Researcher: A phenylalanine sits among lysines on a helical face of this target, a DUF6922 domain-containing protein from Candidatus Woesebacteria.

Its sequence is: MSNKQFPSGLQAVLWSKNLNDLDTDKDKNYIINQVLAFGFLEHLQWLFKTYPKEVVKKTFLNNPIRTYSVKSLDFIKLILFGKKQVDLDEKKYVQHSL

The starting antibody Fv is: VH: QVQLVQSGAEVKKPGASVKVSCKASGFTIIFDYIHWVRQAPGQRLEWMGWIDIIRDDTIYDAKFQGRVTITRDTSASTAYMELSSLRSEDTAVYYCARAYSLDVGLDVWGQGTLVTVSS VL: DIVMTQSPDSLAVSLGERATINCKSSQSLYDDDLDYDGLAWYQQKPGQPPKLLIYWDSNRASGVPDRFSGSGSGTDFTLTISSLQAEDVAVYYCKQDGSYSTFGGGTKVEIK

Here is the predicted structure of the unmutated complex.
Amino acid sequence: MSNKQFPSGLQAVLWSKNLNDLDTDKDKNYIINQVLAFGFLEHLQWLFKTYPKEVVKKTFLNNPIRTYSVKSLDFIKLILFGKKQVDLDEKKYVQHSL
Amino acid sequence: QVQLVQSGAEVKKPGASVKVSCKASGFTIIFDYIHWVRQAPGQRLEWMGWIDIIRDDTIYDAKFQGRVTITRDTSASTAYMELSSLRSEDTAVYYCARAYSLDVGLDVWGQGTLVTVSS
Amino acid sequence: DIVMTQSPDSLAVSLGERATINCKSSQSLYDDDLDYDGLAWYQQKPGQPPKLLIYWDSNRASGVPDRFSGSGSGTDFTLTISSLQAEDVAVYYCKQDGSYSTFGGGTKVEIK
Repeated sequence: MSNKQFPSGLQAVLWSKNLNDLDTDKDKNYIINQVLAFGFLEHLQWLFKTYPKEVVKKTFLNNPIRTYSVKSLDFIKLILFGKKQVDLDEKKYVQHSL
Repeated sequence: QVQLVQSGAEVKKPGASVKVSCKASGFTIIFDYIHWVRQAPGQRLEWMGWIDIIRDDTIYDAKFQGRVTITRDTSASTAYMELSSLRSEDTAVYYCARAYSLDVGLDVWGQGTLVTVSS
Repeated sequence: DIVMTQSPDSLAVSLGERATINCKSSQSLYDDDLDYDGLAWYQQKPGQPPKLLIYWDSNRASGVPDRFSGSGSGTDFTLTISSLQAEDVAVYYCKQDGSYSTFGGGTKVEIK
């Protein structure tokens, strides 16, 4: 019944919901944020194939989550903006644990 | 170290097609857009279209719609531009150029490929 | 389709003097989601590919001298060379950025 467009390897990144219950339109914010924060190269390739880059960038900017390491945030900034030096409130993105 | 290296000059007869290649060196283009821009001798720059490499999604200027085809081979880090039904006014230097997003300028340019269309 | 109109077509300026190039778009280039204008400027010398000078209307690309500045908003944009140098003799193009792109007609800058 569901449109089977999710590689099974994404379940490890999209852990809050079964892949069979995900919808690329309805769950866009969750999918984009999780894959940007935790995805490997293969997951990122799937993400940018699934959504136009401008949609991914808009979601990243408008729906920040505090899940990135400093290094992973720098990598995603390079992909989305071509540089690490971006006018961005990084406190909304970088996670500090204990 | 980032370069776009294009295929060599071509001489074509009217009615033929030409296919120009654009290979990325020193980086991957998979997350990028490749644009094609031409310039006839002594004339202005003329945008032809772009390809979103990973999505294989293309947009063409209306002037070239129906005659231009932009493709890519992601494993070869290469984009291609094919122009069909060539005429003398298609004689130009053809450039490829990279943008990492649609909202920014073209920051890496190929060296250009001269295509000459003559009888 | 967005039409980009540059003026003047050519410009002669004495060494060390200010050069001003105008570019007008038929529609606003402002992106209210990202709060910038999608306008870039390019320099092209004979026999060379164009070189990006300015993006997002006013941001200098890496390695571009401070004498180059971009300004304007919406539909009206200006490239200024504050003190023209001999190496600045070139044709300058504006370009709108977006789903479709359009170059202006170019402005040739020469030494007076």

How does it meet that face?

Modeller: VH covers target Phe48 and the neighbouring helix end, CDR-H3 meets target Lys53, Glu54 and Lys57, and VL reaches target Lys58 and Lys83. Numbering is sequential along each chain. All structures and binding effects here are computed, and no binder has been made or tested.

Researcher: Each variant builds on the incumbent, the best design so far. Is VH Leu102Asp a worse binder than the start?

Modeller: Yes, it is predicted to bind far worse. In CDR-H3, Leu102 lies against target Glu54 and hydrogen-bonds to it through its own backbone. The variant has no reliable pose, plausibly because aspartate brings a negative charge up against that glutamate.

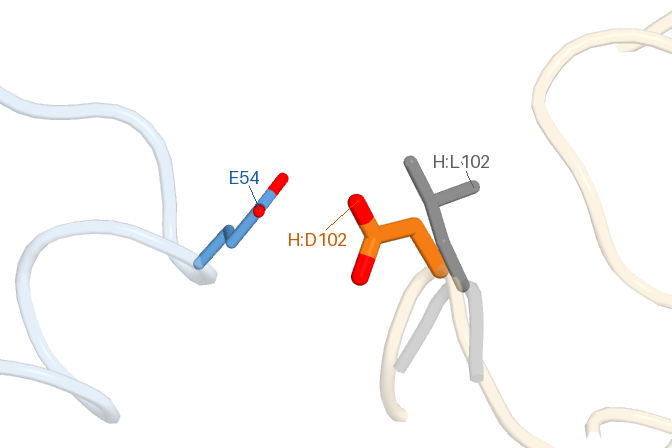
VH Leu102Asp beside target Glu54, with the old side chain gray, the new one orange and target residues blue. In every panel, a dashed line is a polar contact in that particular model; the text follows the consensus of the predictions, so the two can differ.

Researcher: Is it correct that VH Arg55Lys outperforms the incumbent?

Modeller: No, it underperforms badly in the prediction. Arg55, in CDR-H2, hydrogen-bonds to the backbone of target Lys49 and Thr50 and rests against Lys49, Tyr51 and Pro52, where a helix ends. Lysine keeps the charge, yet no dependable pose emerges, so charge alone seems insufficient.

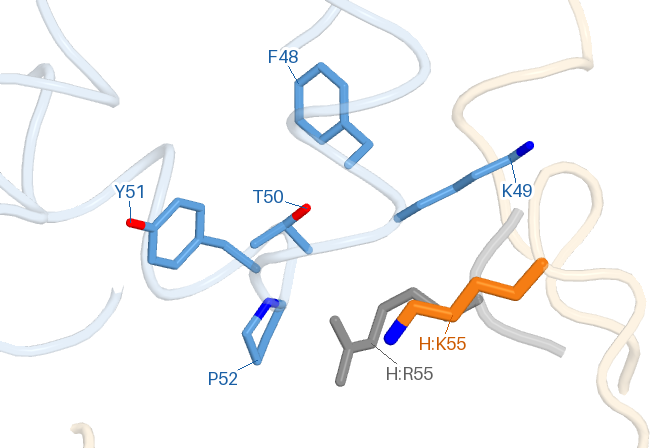
VH Arg55Lys with target residues Phe48 through Pro52.

Researcher: I only have budget for improvements. Does VL Tyr55Ala qualify?

Modeller: It doesn't; predicted binding is about flat. This framework tyrosine hydrogen-bonds to target Lys83, while alanine makes no lasting contact, and VH Phe31 also leaves target Ile79. Those contacts appear dispensable here.

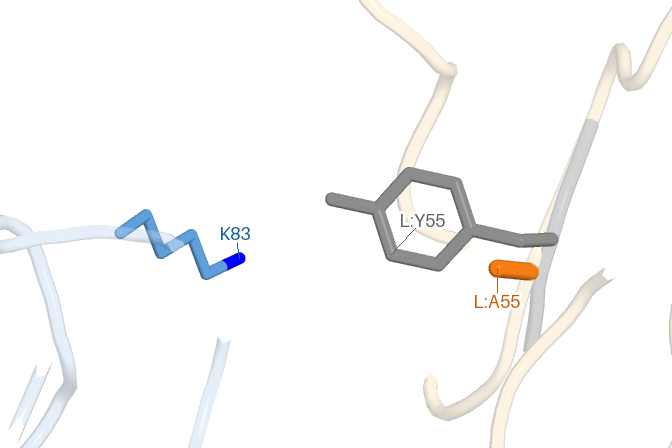
VL Tyr55Ala near target Lys83.

Researcher: With VH Phe31Asp and VH Ile54Pro together, is binding tightened or loosened?

Modeller: Greatly loosened, by the look of the model. Phe31, in CDR-H1, covers target Leu41, Leu44, Gln45, Phe48 and Ile79, and its backbone bonds to Lys53. Ile54, in CDR-H2, touches target Gln45, Phe48 and Lys49. No credible pose remains. Burying a charge is costly and proline can distort a loop, but the effects can't be separated.

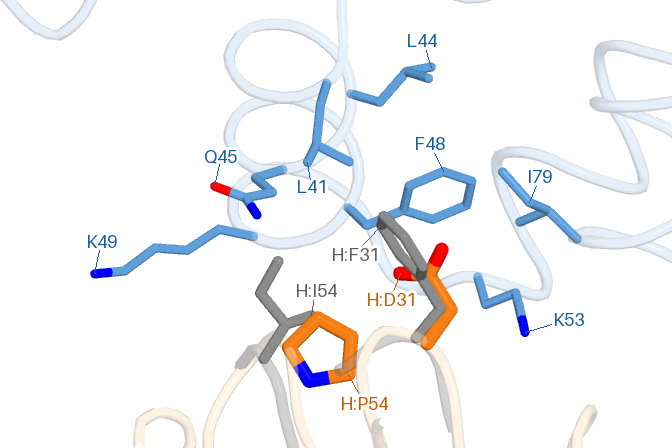
VH Phe31Asp and Ile54Pro, laid onto the earlier pose, with target residues including Gln45, Phe48 and Ile79.

Researcher: Does VH Arg55Tyr make a worse binder than the incumbent?

Modeller: Yes, far worse by prediction. Arginine's grip on the backbone of target Lys49 and Thr50 gives way to an uncertain pose. A rigid ring with a hydroxyl probably can't reproduce the reach and bonding of arginine's guanidinium group.

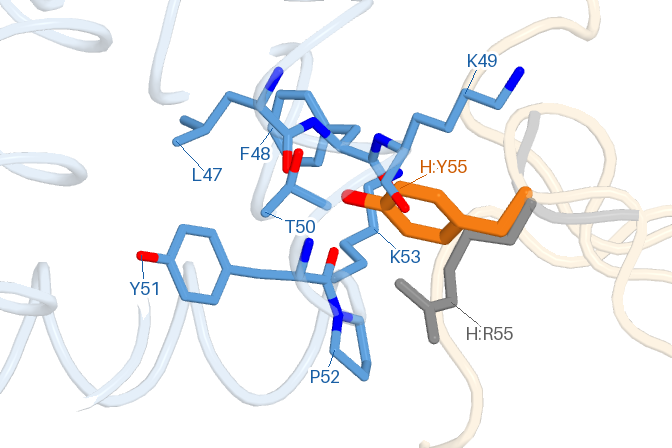
VH Arg55Tyr, laid onto the earlier pose, with target residues Leu47 through Lys53.

Researcher: Would VH Phe31Leu with VL Tyr36Lys outperform the incumbent?

Modeller: Yes, the pair is predicted to bind better, and it becomes the incumbent. Leu31 keeps target Phe48, Ile79 and the backbone bond to Lys53, but lets go of Leu41, Leu44 and Gln45. VH Ile30 also eases off target Gln45. In CDR-L1, neither tyrosine nor lysine at 36 holds a steady contact, though VL Asp31 gains a salt bridge to target Lys58. Leucine seems sufficient for the hydrophobic patch, but neither edit can take the credit alone.

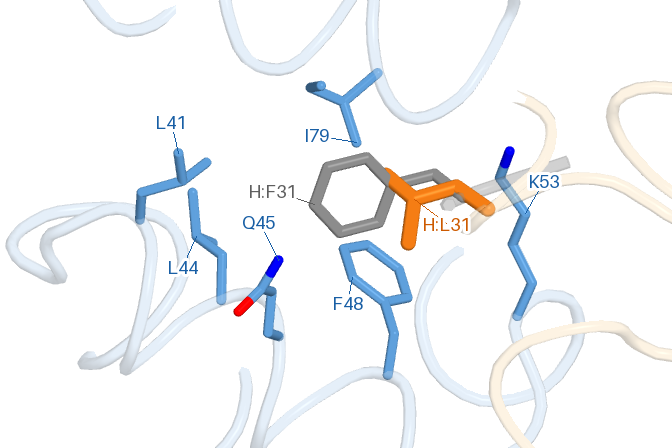
VH Phe31Leu with target residues including Phe48, Lys53 and Ile79.

Researcher: Does VH Arg55Gly with VL Leu34Arg qualify as an improvement?

Modeller: It doesn't; expected binding drops sharply. Glycine has no side chain to reach the target's helix end, and Leu34, in CDR-L1, only grazes target Leu61 before the edit. The variant finds no trustworthy pose. Losing Arg55 could be enough, though the VL edit's share is unknown.

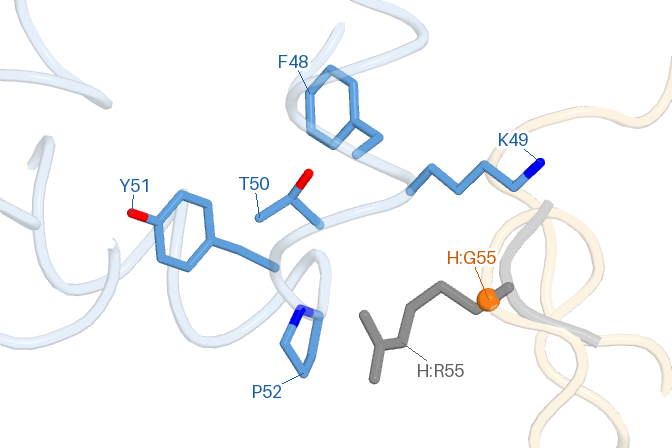
VH Arg55Gly, laid onto the earlier pose, with target residues Phe48 through Pro52.

Researcher: Does VH Arg55Leu tighten or loosen binding?

Modeller: It loosens it greatly, the model suggests. The pose shifts, and leucine settles against target Gln45 and Lys49 without arginine's backbone bonds. VH Ile30, Leu31 and Tyr33 pick up target Ile79, Leu80 and Lys53 respectively, but Tyr33 loses target Glu54 and VH Ile54 loses target Gln45. New packing apparently can't replace the polar anchor.

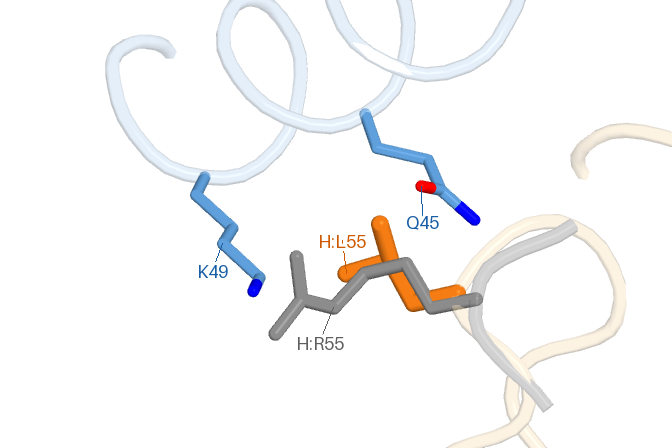
VH Arg55Leu, with the old binder laid onto the new pose, beside target Gln45 and Lys49.

Researcher: Is the binder worse after VL Tyr30Phe?

Modeller: No, it is predicted to bind about the same. Neither ring at this CDR-L1 position engages the target steadily, so the hydroxyl probably has little to contribute.

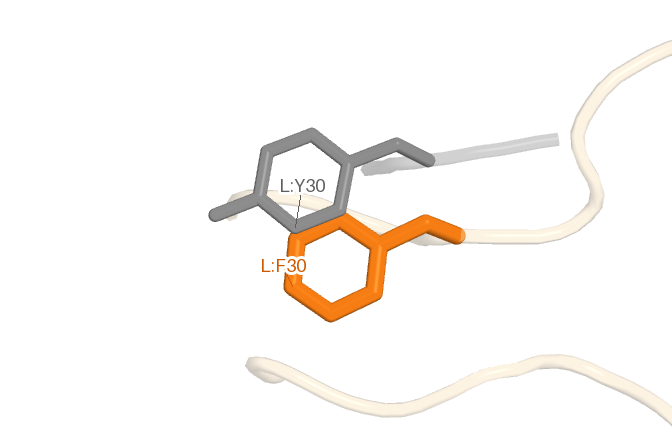
VL Tyr30Phe, with no target residue close enough to draw.

Researcher: Is it correct that VL Ala61Glu outperforms the incumbent?

Modeller: Correct; its computed binding is better, and it carries forward. Alanine in CDR-L2 has no stable contact, whereas glutamate forms a salt bridge with target Lys84. VH Asp107 now pairs with that lysine too, and VL Tyr55 and Trp56 pack against it. Hydrogen bonds from VH Tyr100 to the target Phe81 backbone and from VL Tyr55 to target Lys83 disappear. The trade likely pays because acids suit the lysine's tip and rings suit its hydrocarbon stem.

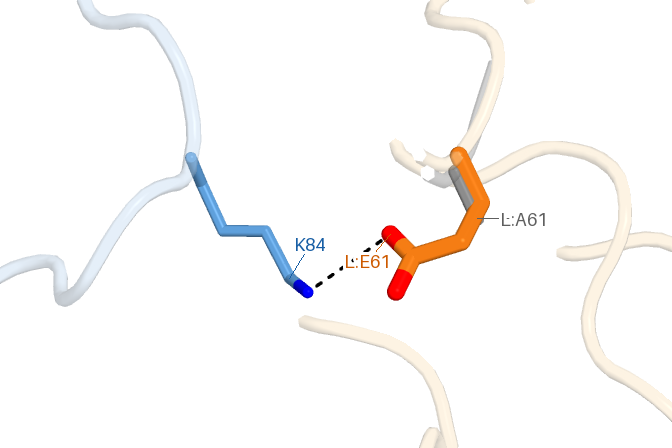
VL Ala61Glu beside target Lys84.

Researcher: Does VH Arg55Gln earn a place in my budget?

Modeller: It doesn't; modelled binding falls steeply. Glutamine bonds to the backbone of target Phe48 and Lys49 and touches Pro52, but loses the Thr50 bond and the packing on Lys49 and Tyr51. VH Tyr33 also stops packing against target Glu54. Taken together, the replacements suggest this spot needs arginine's combination of length, charge and hydrogen-bond donors.

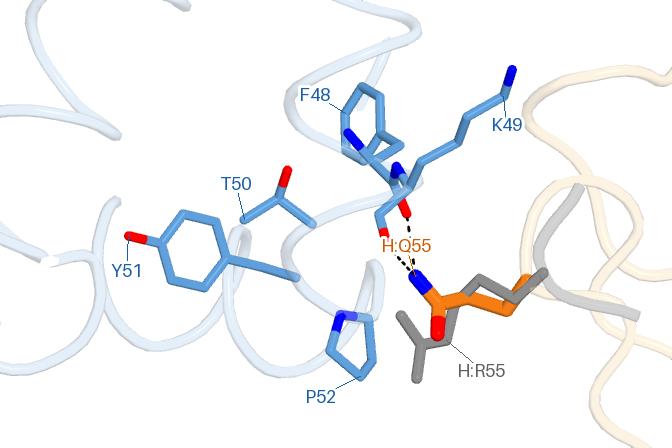
VH Arg55Gln with target residues Phe48 through Pro52.

Researcher: With VH Leu31Ile and VH Asp107Ser, is binding tightened or loosened?

Modeller: Loosened, going by the prediction. Isoleucine retains target Phe48 and the backbone bond to Lys53 but misses Ile79. Serine, in CDR-H3, gives up aspartate's salt bridge to target Lys84. VH Tyr33 gains packing on target Lys53, yet either loss could outweigh that.

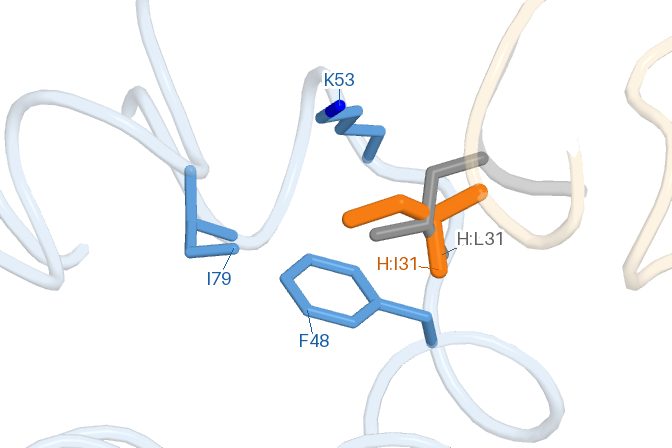
VH Leu31Ile with target Phe48, Lys53 and Ile79.

Researcher: Is VH Val104Thr a worse binder than the incumbent?

Modeller: No, it is predicted to bind far better and takes over as incumbent. Valine in CDR-H3 touches target Lys84, and threonine adds Phe81. VH Ser101 swaps its hydrogen bond with target Lys57 for one to the Leu80 backbone. VH Arg55 gains target Phe48, and VH Tyr33 moves its packing from target Glu54 to Lys53. Threonine is similar in shape but more polar, which may help the loop settle, though the contacts don't fully explain so large a gain.

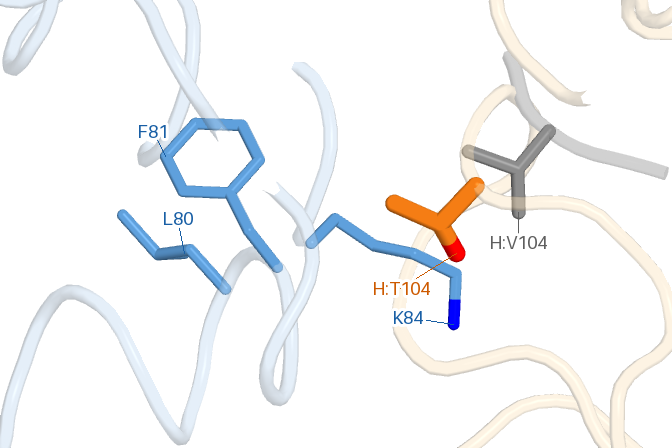
VH Val104Thr with target Leu80, Phe81 and Lys84.

Researcher: Is it fair to say VH Ile30Leu outperforms the incumbent?

Modeller: No, predicted performance is on par, so isoleucine stays. In CDR-H1 it just brushes target Gln45, and leucine sits more fully against it. Extra hydrophobic contact with that polar residue seems worth little.

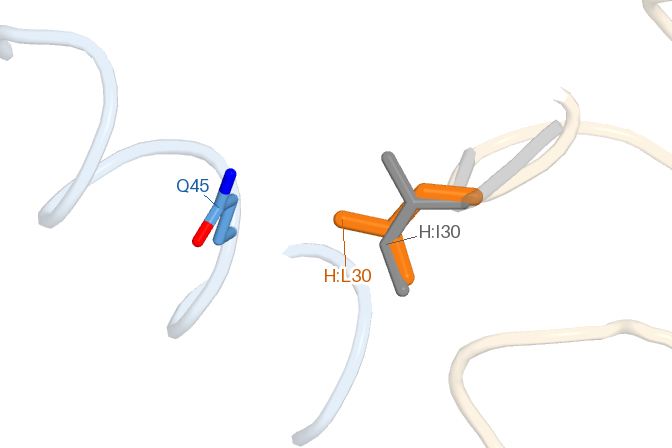
VH Ile30Leu beside target Gln45.

Researcher: Does VH Tyr100Asp qualify as an improvement?

Modeller: It doesn't; predicted binding goes far down. Aspartate keeps this CDR-H3 position's backbone bond to target Lys53 but loses the ring's packing on Phe81 and Gly82. VH Ser101 and Tyr33 revert to their previous partners, and VH Arg55 leaves target Phe48. Despite the nearby lysines, this spot appears to favor a ring over an acid.

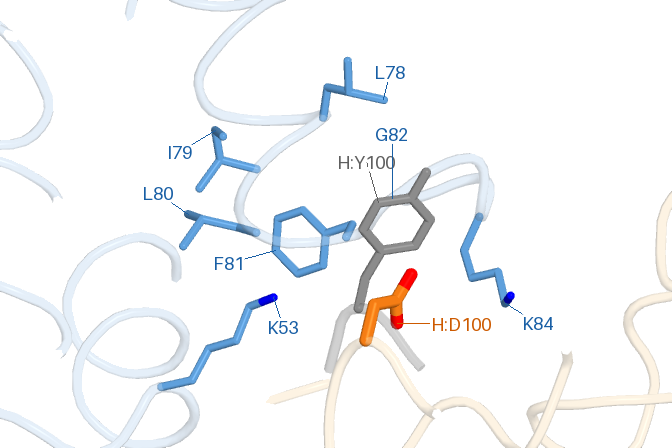
VH Tyr100Asp with target residues including Lys53, Phe81 and Gly82.

Researcher: Which design comes out best overall?

Modeller: The one carrying VH Phe31Leu and Val104Thr with VL Tyr36Lys and Ala61Glu. It is predicted to bind far better than the start, with a confidently modelled interface in which VL Lys36 now pairs with target Asp87.

Its sequence is: VH: QVQLVQSGAEVKKPGASVKVSCKASGFTIILDYIHWVRQAPGQRLEWMGWIDIIRDDTIYDAKFQGRVTITRDTSASTAYMELSSLRSEDTAVYYCARAYSLDTGLDVWGQGTLVTVSS VL: DIVMTQSPDSLAVSLGERATINCKSSQSLYDDDLDKDGLAWYQQKPGQPPKLLIYWDSNRESGVPDRFSGSGSGTDFTLTISSLQAEDVAVYYCKQDGSYSTFGGGTKVEIK

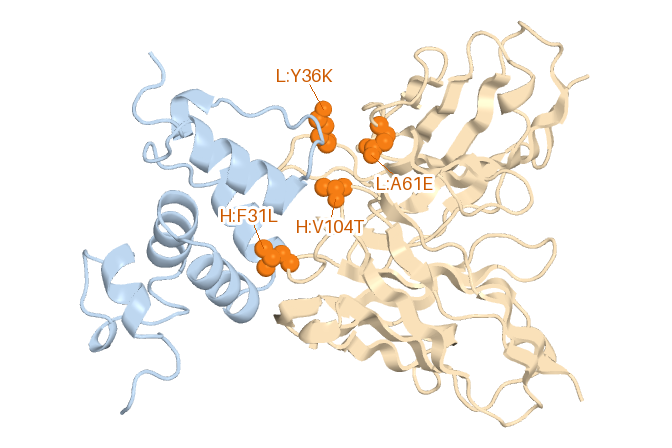
The final complex, target pale blue and binder pale orange, with side chains that differ from the start as orange spheres.

Researcher: What does this target want from a binder?

Modeller: The predictions favor arginine at VH 55, bonding to the backbone of target Lys49 and Thr50, with hydrophobic VH Leu31 and Ile54 over target Phe48. In CDR-H3, they favor aromatic Tyr100 and small, polar Thr104 against target Phe81, and uncharged Leu102 beside target Glu54. Target Lys84 is well served by the acids VL Glu61 and VH Asp107, with VL rings alongside.

They argue against replacing VH Arg55, even with lysine, and against aspartate at VH 100 or 102. Aspartate at VH 31, proline at VH 54 and serine at VH 107 are suspect, though each appears only alongside another edit. Conservative changes at VH 30 or VL 30 offer little. Acids seem to help where they meet a lysine's tip, and to hurt where they displace close packing.